Biochemist: The target is cyclohexanone monooxygenase from an Acidimicrobiaceae bacterium.

Target sequence: MSLNDFWSDRPSAYLGITVPGFPNLFMMYGPSTHLNHGGSLIFHSECQMRYISRCLDELASSGATSMEPKPELYEAYHDKHQALIKQMVWSHPSITHTHFRNEAGEIHTVSPFRLVDYWAWTRDVNVDDYVLS

Starting binder: QEEFDEDGVKIITVKELAEFLGGYPDFKSLVKALKEFEKKGVEVHVFPDEEDDDLPFYPIGFDFGNASEERIKEIAEILRELYEELRRNQ

Predicted complex (target, then binder):
């Protein structure tokens, strides 16, 4: 429940997977991971399962029982996402009519990232990205 | 074969996602399998919190809550097995 209220019409997640303030919540198909140009949504889901499995491995090996992303990384990721979305919309005006727009005309669900970059970012878990407790 | 919207986004049904995640034939079968995790203390969310299964797809969240250290290790092993099974079925 409170995640939907927290997001309202501007969903965001670190790597599309984790949210600060929501420890031990992990997503597949999260915000910023939908594709609008012929890529495979299954590719993103596979990367996400790999990442989530490794997050749990870090909890298990460290003895911690709680994990959430640092807010500054969440915010930096969101800023990178929005900067590229704006560049993509400028270069491809047809995207401006997508059902992915909120009432303010913003796009939060679609990935503007290269698949190889997302794969690399989700290959391993950097423990320093997280607050473990 | 595949339905696309006016922006060229491939629309993947809940059924297609279920087939990817382990060969489940529909969304109900996927949810039923994920509820095995709930019996083991893993809360599974489908966002948004709607009952309409005509939507093309939803985020699927796994919420471990206040799991103990022993429980985290158990869940990690379960999810590792699921991931490896997913890769084998591609």
């Amino acid at each position: 429940m409170s995640l939907n209220d927290f997001w309202s019409d501007r969903p965001s997640a670190y790597l599309g997977i984790t949210v600060p303030g929501f420890p031990n919540l992990f997503m597949m198909y999260g915000p910023s991971t939908h594709l609008n140009h012929g890529g495979s949504l299954i590719f993103h889901s596979e990367c996400q399962m790999r990442y989530i499995s490794r997050c749990l491995d870090e909890l298990a090996s460290s003895g911690a029982t709680s994990m959430e992303p640092k807010p500054e990384l969440y915010e930096a990721y969101h800023d990178k996402h929005q900067a590229l979305i704006k560049q993509m919309v400028w270069s491809h005006p047809s995207i401006t009519h997508t059902h992915f727009r909120n009432e303010a005309g913003e796009i939060h669900t679609v990935s503007p990232f290269r698949l190889v970059d997302y794969w690399a970012w989700t290959r391993d878990v950097n423990v320093d990205d997280y607050v473990l407790s | 074969q595949e339905e696309f919207d006016e922006d060229g986004v491939k629309i993947i049904t809940v059924k297609e996602l279920a087939e990817f995640l382990g060969g489940y034939p529909d969304f109900k079968s996927l949810v039923k399998a994920l509820k095995e995790f709930e019996k083991k203390g893993v809360e599974v969310h489908v966002f948004p919190d709607e009952e309409d299964d005509d939507l093309p797809f939803y985020p699927i969240g796994f919420d471990f809550g206040n799991a103990s250290e022993e429980r985290i290790k158990e869940i990690a092993e379960i999810l590792r097995e699921l991931y490896e099974e997913l890769r084998r079925n591609q």

Structural biologist: Every structure and outcome here is a model's prediction, not an experimental result.

Biochemist: What does the binder swap Phe47Thr do to binding?

Structural biologist: Decline, in the prediction. Strand 1 trades an aromatic ring for a small polar group, but neither version docks convincingly, so contacts cannot explain it. The starting design remains the baseline.

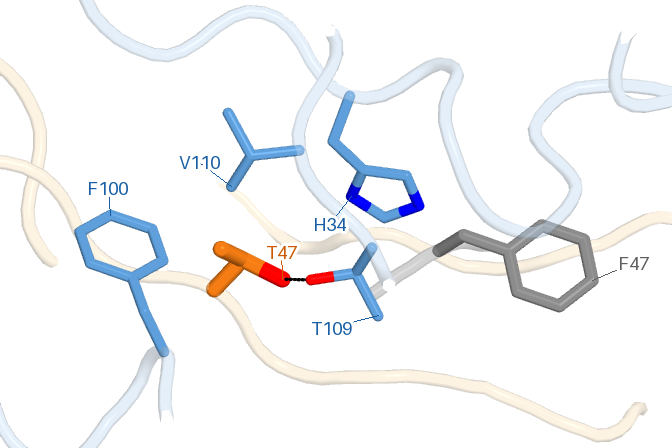
Phe47Thr is shown with the old side chain gray, the new one orange, and target His34, Phe100, Thr109 and Val110 blue. Dashes in these pictures mark polar contacts in a single prediction; a bond that most other predictions lack is treated as absent in the text.

Biochemist: Would the binder do better or worse with Ile60Pro, Phe62Leu and Phe64Trp?

Structural biologist: Worse, the prediction says. These swaps in strand 2 and the following loop leave the binding mode unresolved. Proline generally disrupts strands, though its effect isn't isolated here.

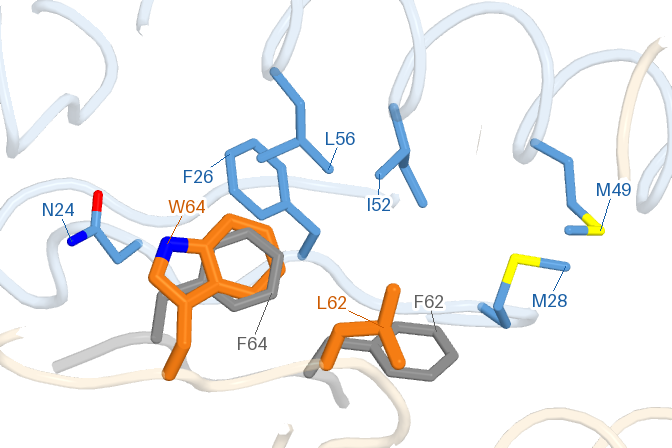
Phe62Leu and Phe64Trp appear with target Phe26, Met28, Ile52 and Leu56.

Biochemist: Does Pro59Arg weaken the interaction?

Structural biologist: No, the predicted interaction tightens. The binder now has a defined placement, with Arg59 in strand 2 against target Trp7, Gly30 and Pro31. Removing proline may regularize the strand, or arginine's long side chain may supply useful packing. This becomes the baseline.

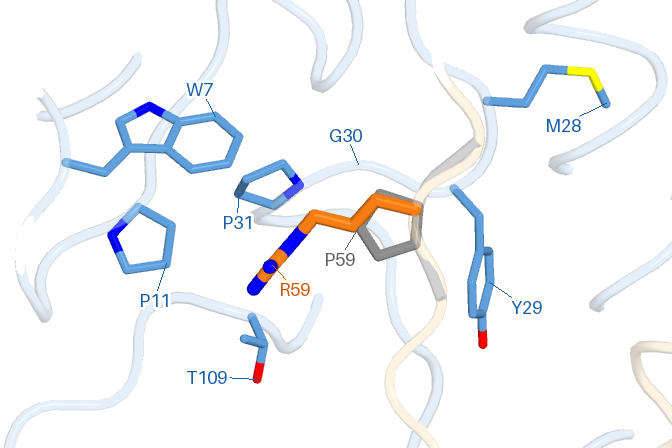
Pro59Arg appears with target Trp7, Gly30 and Pro31.

Biochemist: Suppose Phe57Leu is introduced. What happens?

Structural biologist: Binding is expected to weaken sharply. Binder Phe57 reaches from a loop to target His34 and Phe100, and with leucine no reliable complex emerges. Those target rings may prefer an aromatic partner.

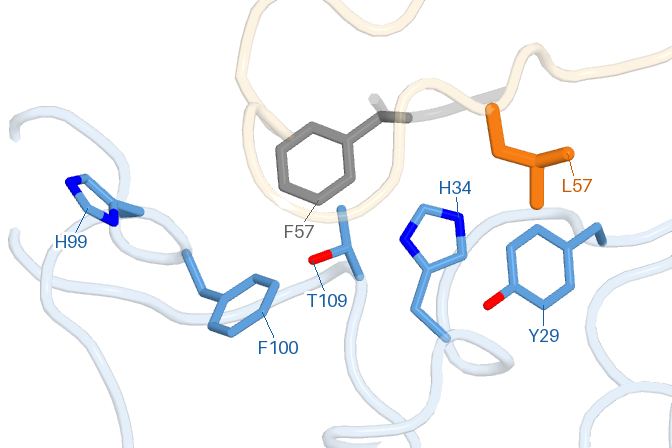
Phe57Leu appears with target Tyr29, His34 and Phe100.

Biochemist: How would you sum up Phe64Leu, Gly65His and Lys73Met?

Structural biologist: A large predicted decline. In the baseline, loop residues Phe64 and Gly65 hydrogen-bond through their backbones to target Asn24. The Phe64 ring meets target Phe26 and Leu56, while Lys73 in helix 3 touches target Ala60. The candidate has no settled placement, perhaps because the loop fits less well.

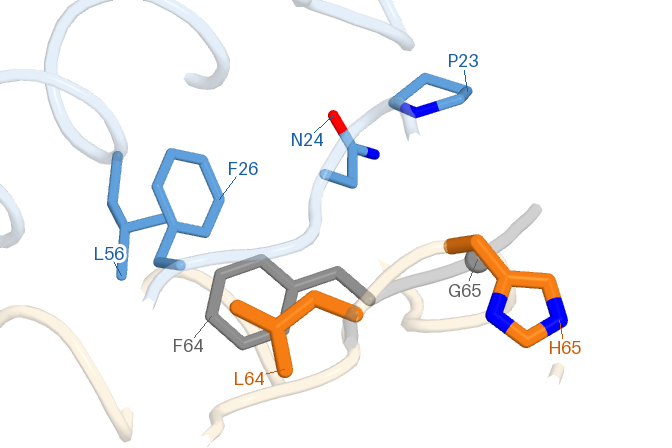
Phe64Leu and Gly65His appear with target Asn24, Phe26 and Leu56.

Biochemist: Is binding better or worse after Ala76Tyr?

Structural biologist: Far worse, by prediction. Ala76 in helix 3 sits against target Leu56, and docking becomes uncertain with tyrosine. The helix probably lies too close to accommodate a ring there.

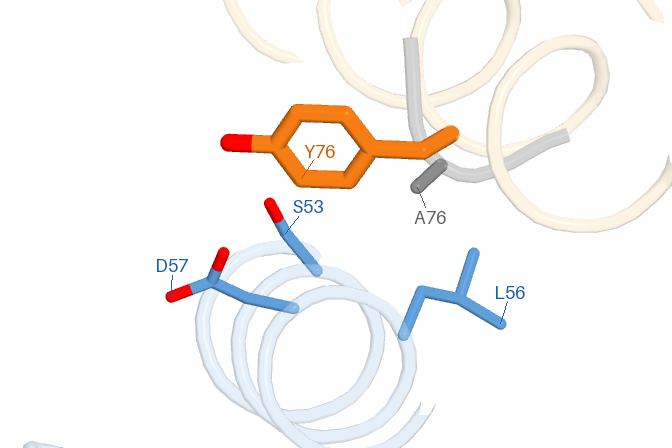
Ala76Tyr appears with target Ser53, Leu56 and Asp57.

Biochemist: Do Ala18Ser, Tyr83Asn and Gln90Lys weaken the interaction?

Structural biologist: Yes, the modelled interaction weakens greatly. Binder Ala18 in helix 1 has no consistent partner, Tyr83 in helix 3 rests on target Met49 and Arg50, and terminal Gln90 grazes target Glu46. The candidate loses its defined placement. Polar asparagine may suit Met49 poorly, but the swaps aren't separated.

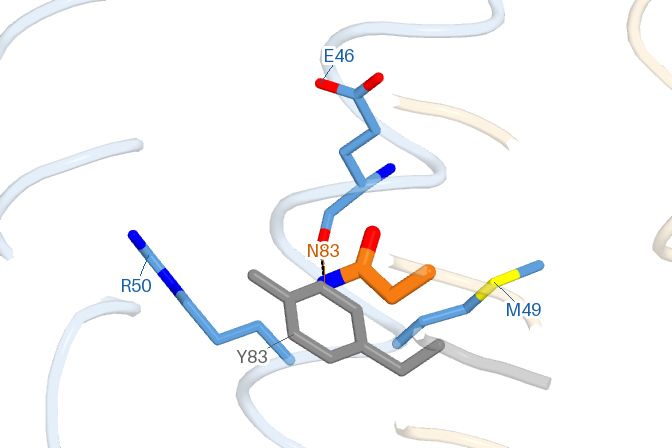
Tyr83Asn appears with target Glu46, Met49 and Arg50.

Biochemist: What if the binder carries Arg59Phe, Ile60Ser and Glu69Ile?

Structural biologist: Predicted binding falls steeply. In the baseline, Arg59 meets target Trp7, Gly30 and Pro31, Ile60 pairs its backbone with target Met28, and Glu69 in helix 3 touches target Gly63. No dependable arrangement remains. Serine could make the same backbone bond, but it favors strands less than isoleucine, which may contribute.

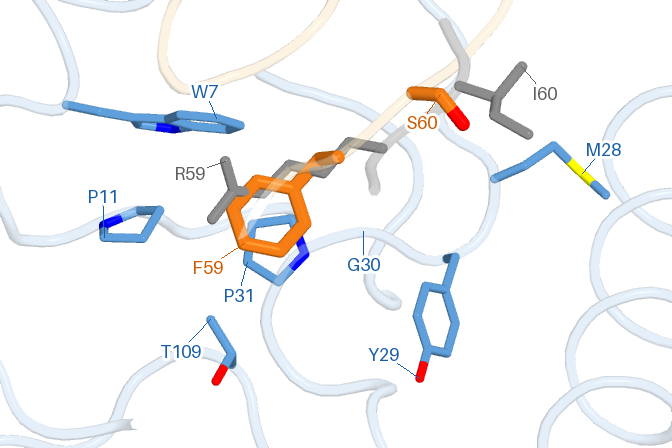
Arg59Phe and Ile60Ser appear with target Trp7, Met28 and Pro31.

Biochemist: What is the short verdict on Phe57His, Tyr58Arg and Arg59Gln?

Structural biologist: A steep computed decline. The swaps replace the ring against target His34 and Phe100, a tyrosine brushing target Tyr29 and His34, and the arginine beside target Trp7. Docking is unresolved, possibly because this more polar stretch suits an aromatic surface poorly.

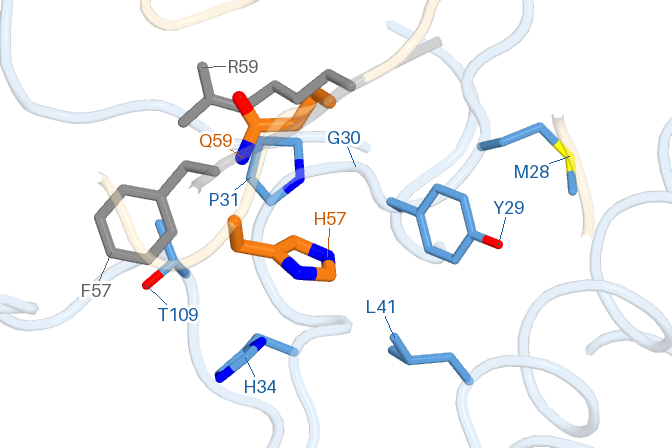
Arg59Gln and Phe57His appear with target Tyr29, Pro31 and His34.

Biochemist: Would the binder fare better or worse after Asp26Glu, Ile60Val and Gly61Phe?

Structural biologist: Better, in the prediction. Where binder Gly61 only skims the surface, Phe61 lies against target Leu3, Leu25 and Met27. Val60 keeps the backbone bond to target Met28 and adds packing with Tyr29, while Glu26 in helix 2 just reaches target Ile42. Elsewhere, binder Asp5 and Asp7 hydrogen-bond to target Asn4 and binder Phe27 meets target Ile42, though binder Phe47 leaves target Leu3. Covering more hydrophobic surface plausibly helps, and all three swaps enter the baseline.

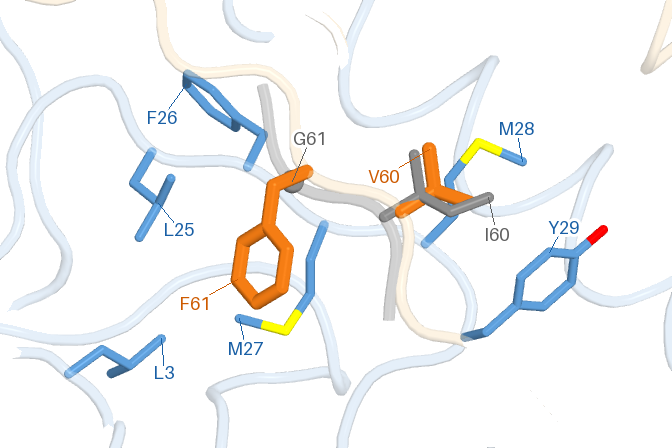
Ile60Val and Gly61Phe appear with target Leu3, Leu25, Met27, Met28 and Tyr29.

Biochemist: Does Leu82Ile loosen the interaction?

Structural biologist: No, it is predicted to tighten. Leu82 in helix 3 has no lasting contact, whereas isoleucine reaches target Met49. Its different branching seems to fit that nonpolar side chain better. Although binder Asp5 loses its bond to target Asn4, the swap is kept.

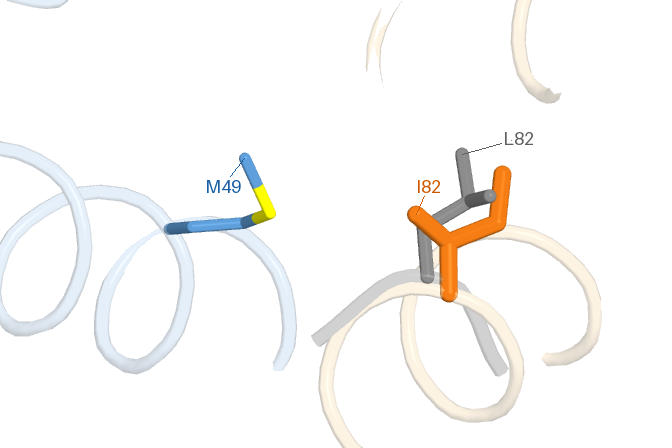
Leu82Ile appears with target Met49.

Biochemist: Suppose Asp7Tyr, Phe62Arg and Gln90His go in together. What follows?

Structural biologist: Much weaker binding is expected. Binder Asp7 hydrogen-bonds from a loop to target Asn4, and Gln90 grazes target Ile42 and Glu46. Binder Phe62 pairs its backbone with target Phe26 and nestles among Phe26, Met28 and Ile52. The candidate cannot be placed reliably, and a charge in that oily patch is a plausible cause.

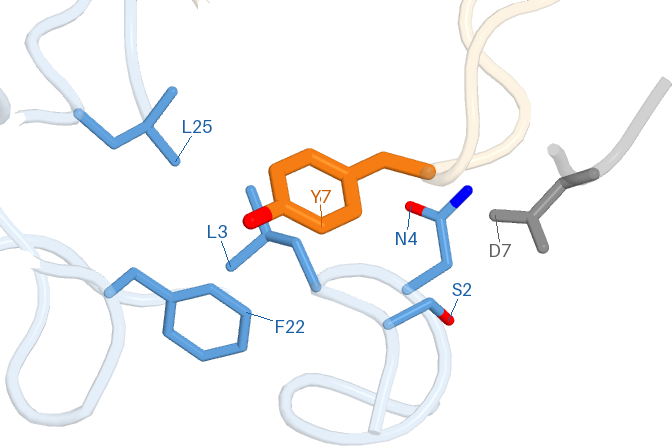
Asp7Tyr appears with target Ser2, Leu3 and Asn4.

Biochemist: Briefly, what is the consequence of Ile75Pro?

Structural biologist: A large decline in predicted binding. Ile75 in helix 3 presses against target Leu56, which proline hardly reaches. Binder Leu79 also leaves Leu56, while binder Lys73 and Phe37 lose target Ala60 and Met49, respectively. New contacts from binder Leu30 and Tyr83 apparently don't compensate. Proline may distort the helix as well as remove packing.

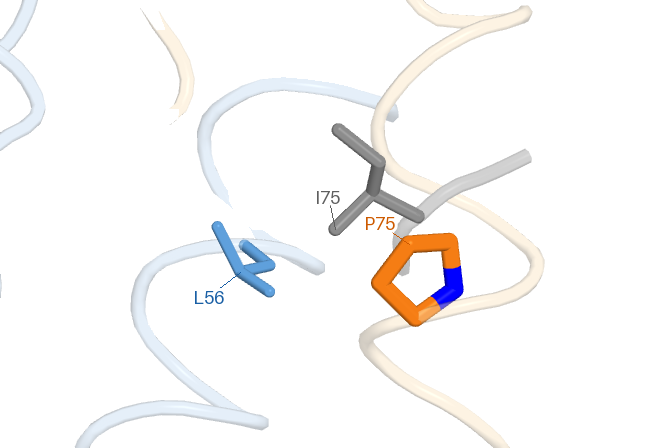
Ile75Pro appears with target Leu56.

Biochemist: Better or worse with Phe4Tyr, Asp5Leu and Leu30Ile?

Structural biologist: Worse, as modelled. At two previously unengaged positions in the binder's opening loop, Tyr4 gains a backbone bond to target Leu3 and packing with Phe22 and Leu25, and binder Leu5 brushes target Leu25. In helix 2, residue 30 trades target Tyr29 and Ile42 for Ser45, while binder Glu26 settles against Ile42. That trade may be costly, but the contacts don't clearly explain the decline.

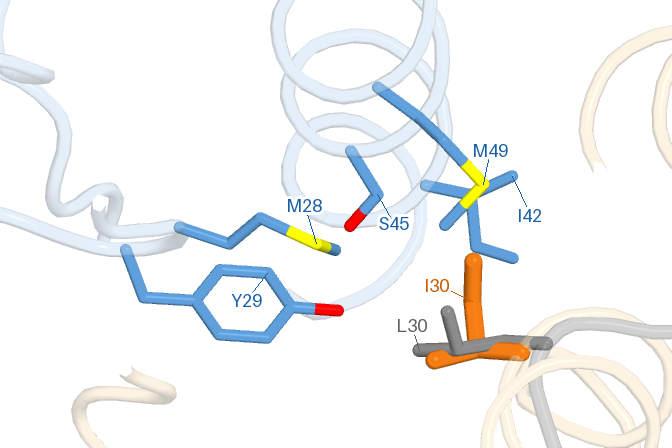
Leu30Ile appears with target Tyr29, Ile42 and Ser45.

Biochemist: Do Tyr58Ile, Phe61Trp and Ile75Phe weaken binding?

Structural biologist: Yes, severely, according to the prediction. Binder Ile58 engages target Tyr29 more fully, Trp61 adds target Trp7, and Arg87 gains a salt bridge to target Glu46. However, binder Phe75 only skims target Leu56, Leu79 loses it, and Phe37 leaves target Met49. These losses echo Ile75Pro, suggesting that the fit of the helices outweighs the gains.

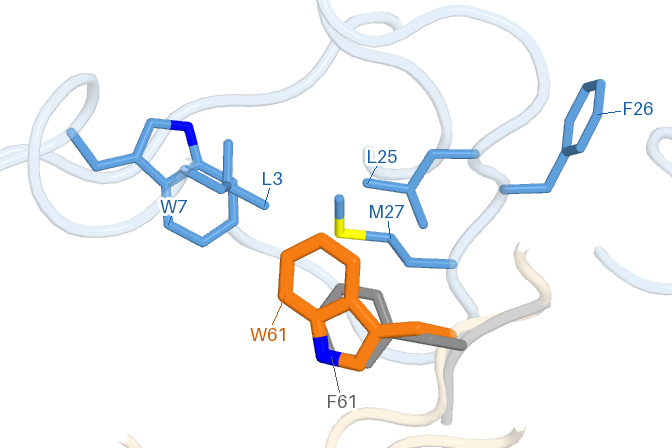
Phe61Trp appears with target Leu3, Trp7, Leu25 and Met27.

Biochemist: What would happen with Phe4Tyr, Leu79Phe and Tyr83Ala?

Structural biologist: Binding is expected to improve. In helix 3, Phe79 keeps leucine's contacts with target Ile52, Ser53 and Leu56 and adds Met49. Ala83 retains target Met49 but gives up Arg50, and Tyr4 has no steady partner. Among other shifts, binder Leu30 gains target Leu41 and binder Phe62 loses target Ile52. A larger residue at 79 may complement a smaller one a turn away, though neither is isolated. All three swaps join the baseline.

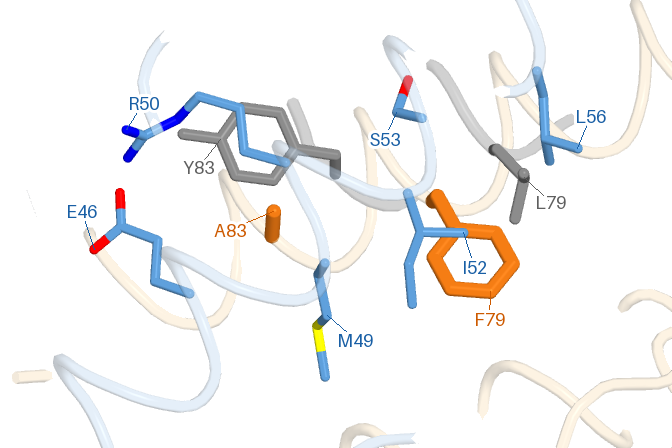
Leu79Phe and Tyr83Ala appear with target Met49, Arg50, Ile52 and Leu56.

Biochemist: What effect does Glu51Trp have?

Structural biologist: None, essentially, on predicted binding. Binder Glu51 leans from a loop onto target Phe100, which tryptophan merely brushes, and binder Phe79 loses target Leu56. The large ring offers no evident benefit, so the baseline stands.

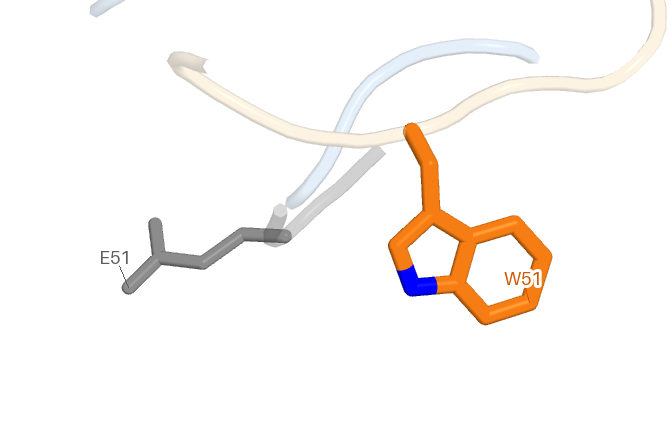
Glu51Trp appears with no target residue close enough to be drawn.

Biochemist: Which design is best overall?

Structural biologist: The one carrying Phe4Tyr, Asp26Glu, Pro59Arg, Ile60Val, Gly61Phe, Leu79Phe, Leu82Ile and Tyr83Ala. It is predicted to bind far better than the start, with a confidently modelled interface.

Final sequence: QEEYDEDGVKIITVKELAEFLGGYPEFKSLVKALKEFEKKGVEVHVFPDEEDDDLPFYRVFFDFGNASEERIKEIAEIFREIAEELRRNQ

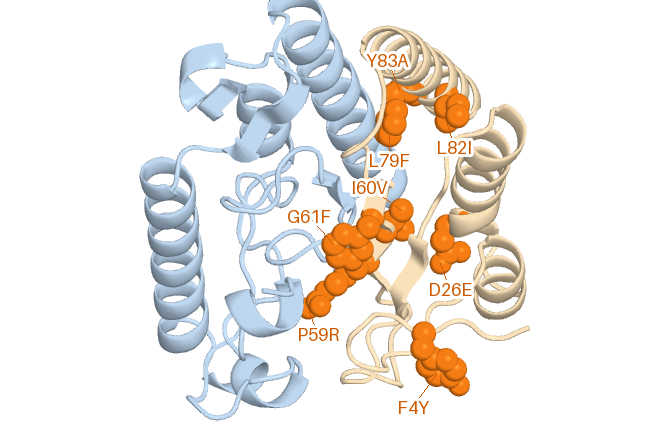
The whole complex shows the target in pale blue and the binder in pale orange, with side chains that differ from the start as orange spheres.

Biochemist: So what does this target want from a binder?

Structural biologist: The predictions favor backbone pairing flanked by hydrophobic packing. Binder Val60, Phe62 and Phe64 pair with target Met28, Phe26 and Asn24, respectively. Around them, the favored side chains are a phenyl ring at 57 for target His34, arginine rather than proline at 59 beside target Trp7, and an aromatic at 61 over target Leu3, Leu25 and Met27.

Along helix 3, they favor closely fitted nonpolar residues: Ile75 and a small Ala76 against target Leu56, with Phe79, Ile82 and Ala83 around target Met49. Polar contacts complete the interface, with binder Asp7 hydrogen-bonding to target Ser2 and Asn4, and binder Arg80 forming a salt bridge with target Asp57.

Single swaps argue against threonine at 47, leucine at 57, proline at 75 and a bulky ring at 76. Grouped swaps suggest, less firmly, avoiding proline or serine at 60, charge at 62 and an aromatic at 75. Extra contacts elsewhere don't appear to make up for a poorly seated helix 3.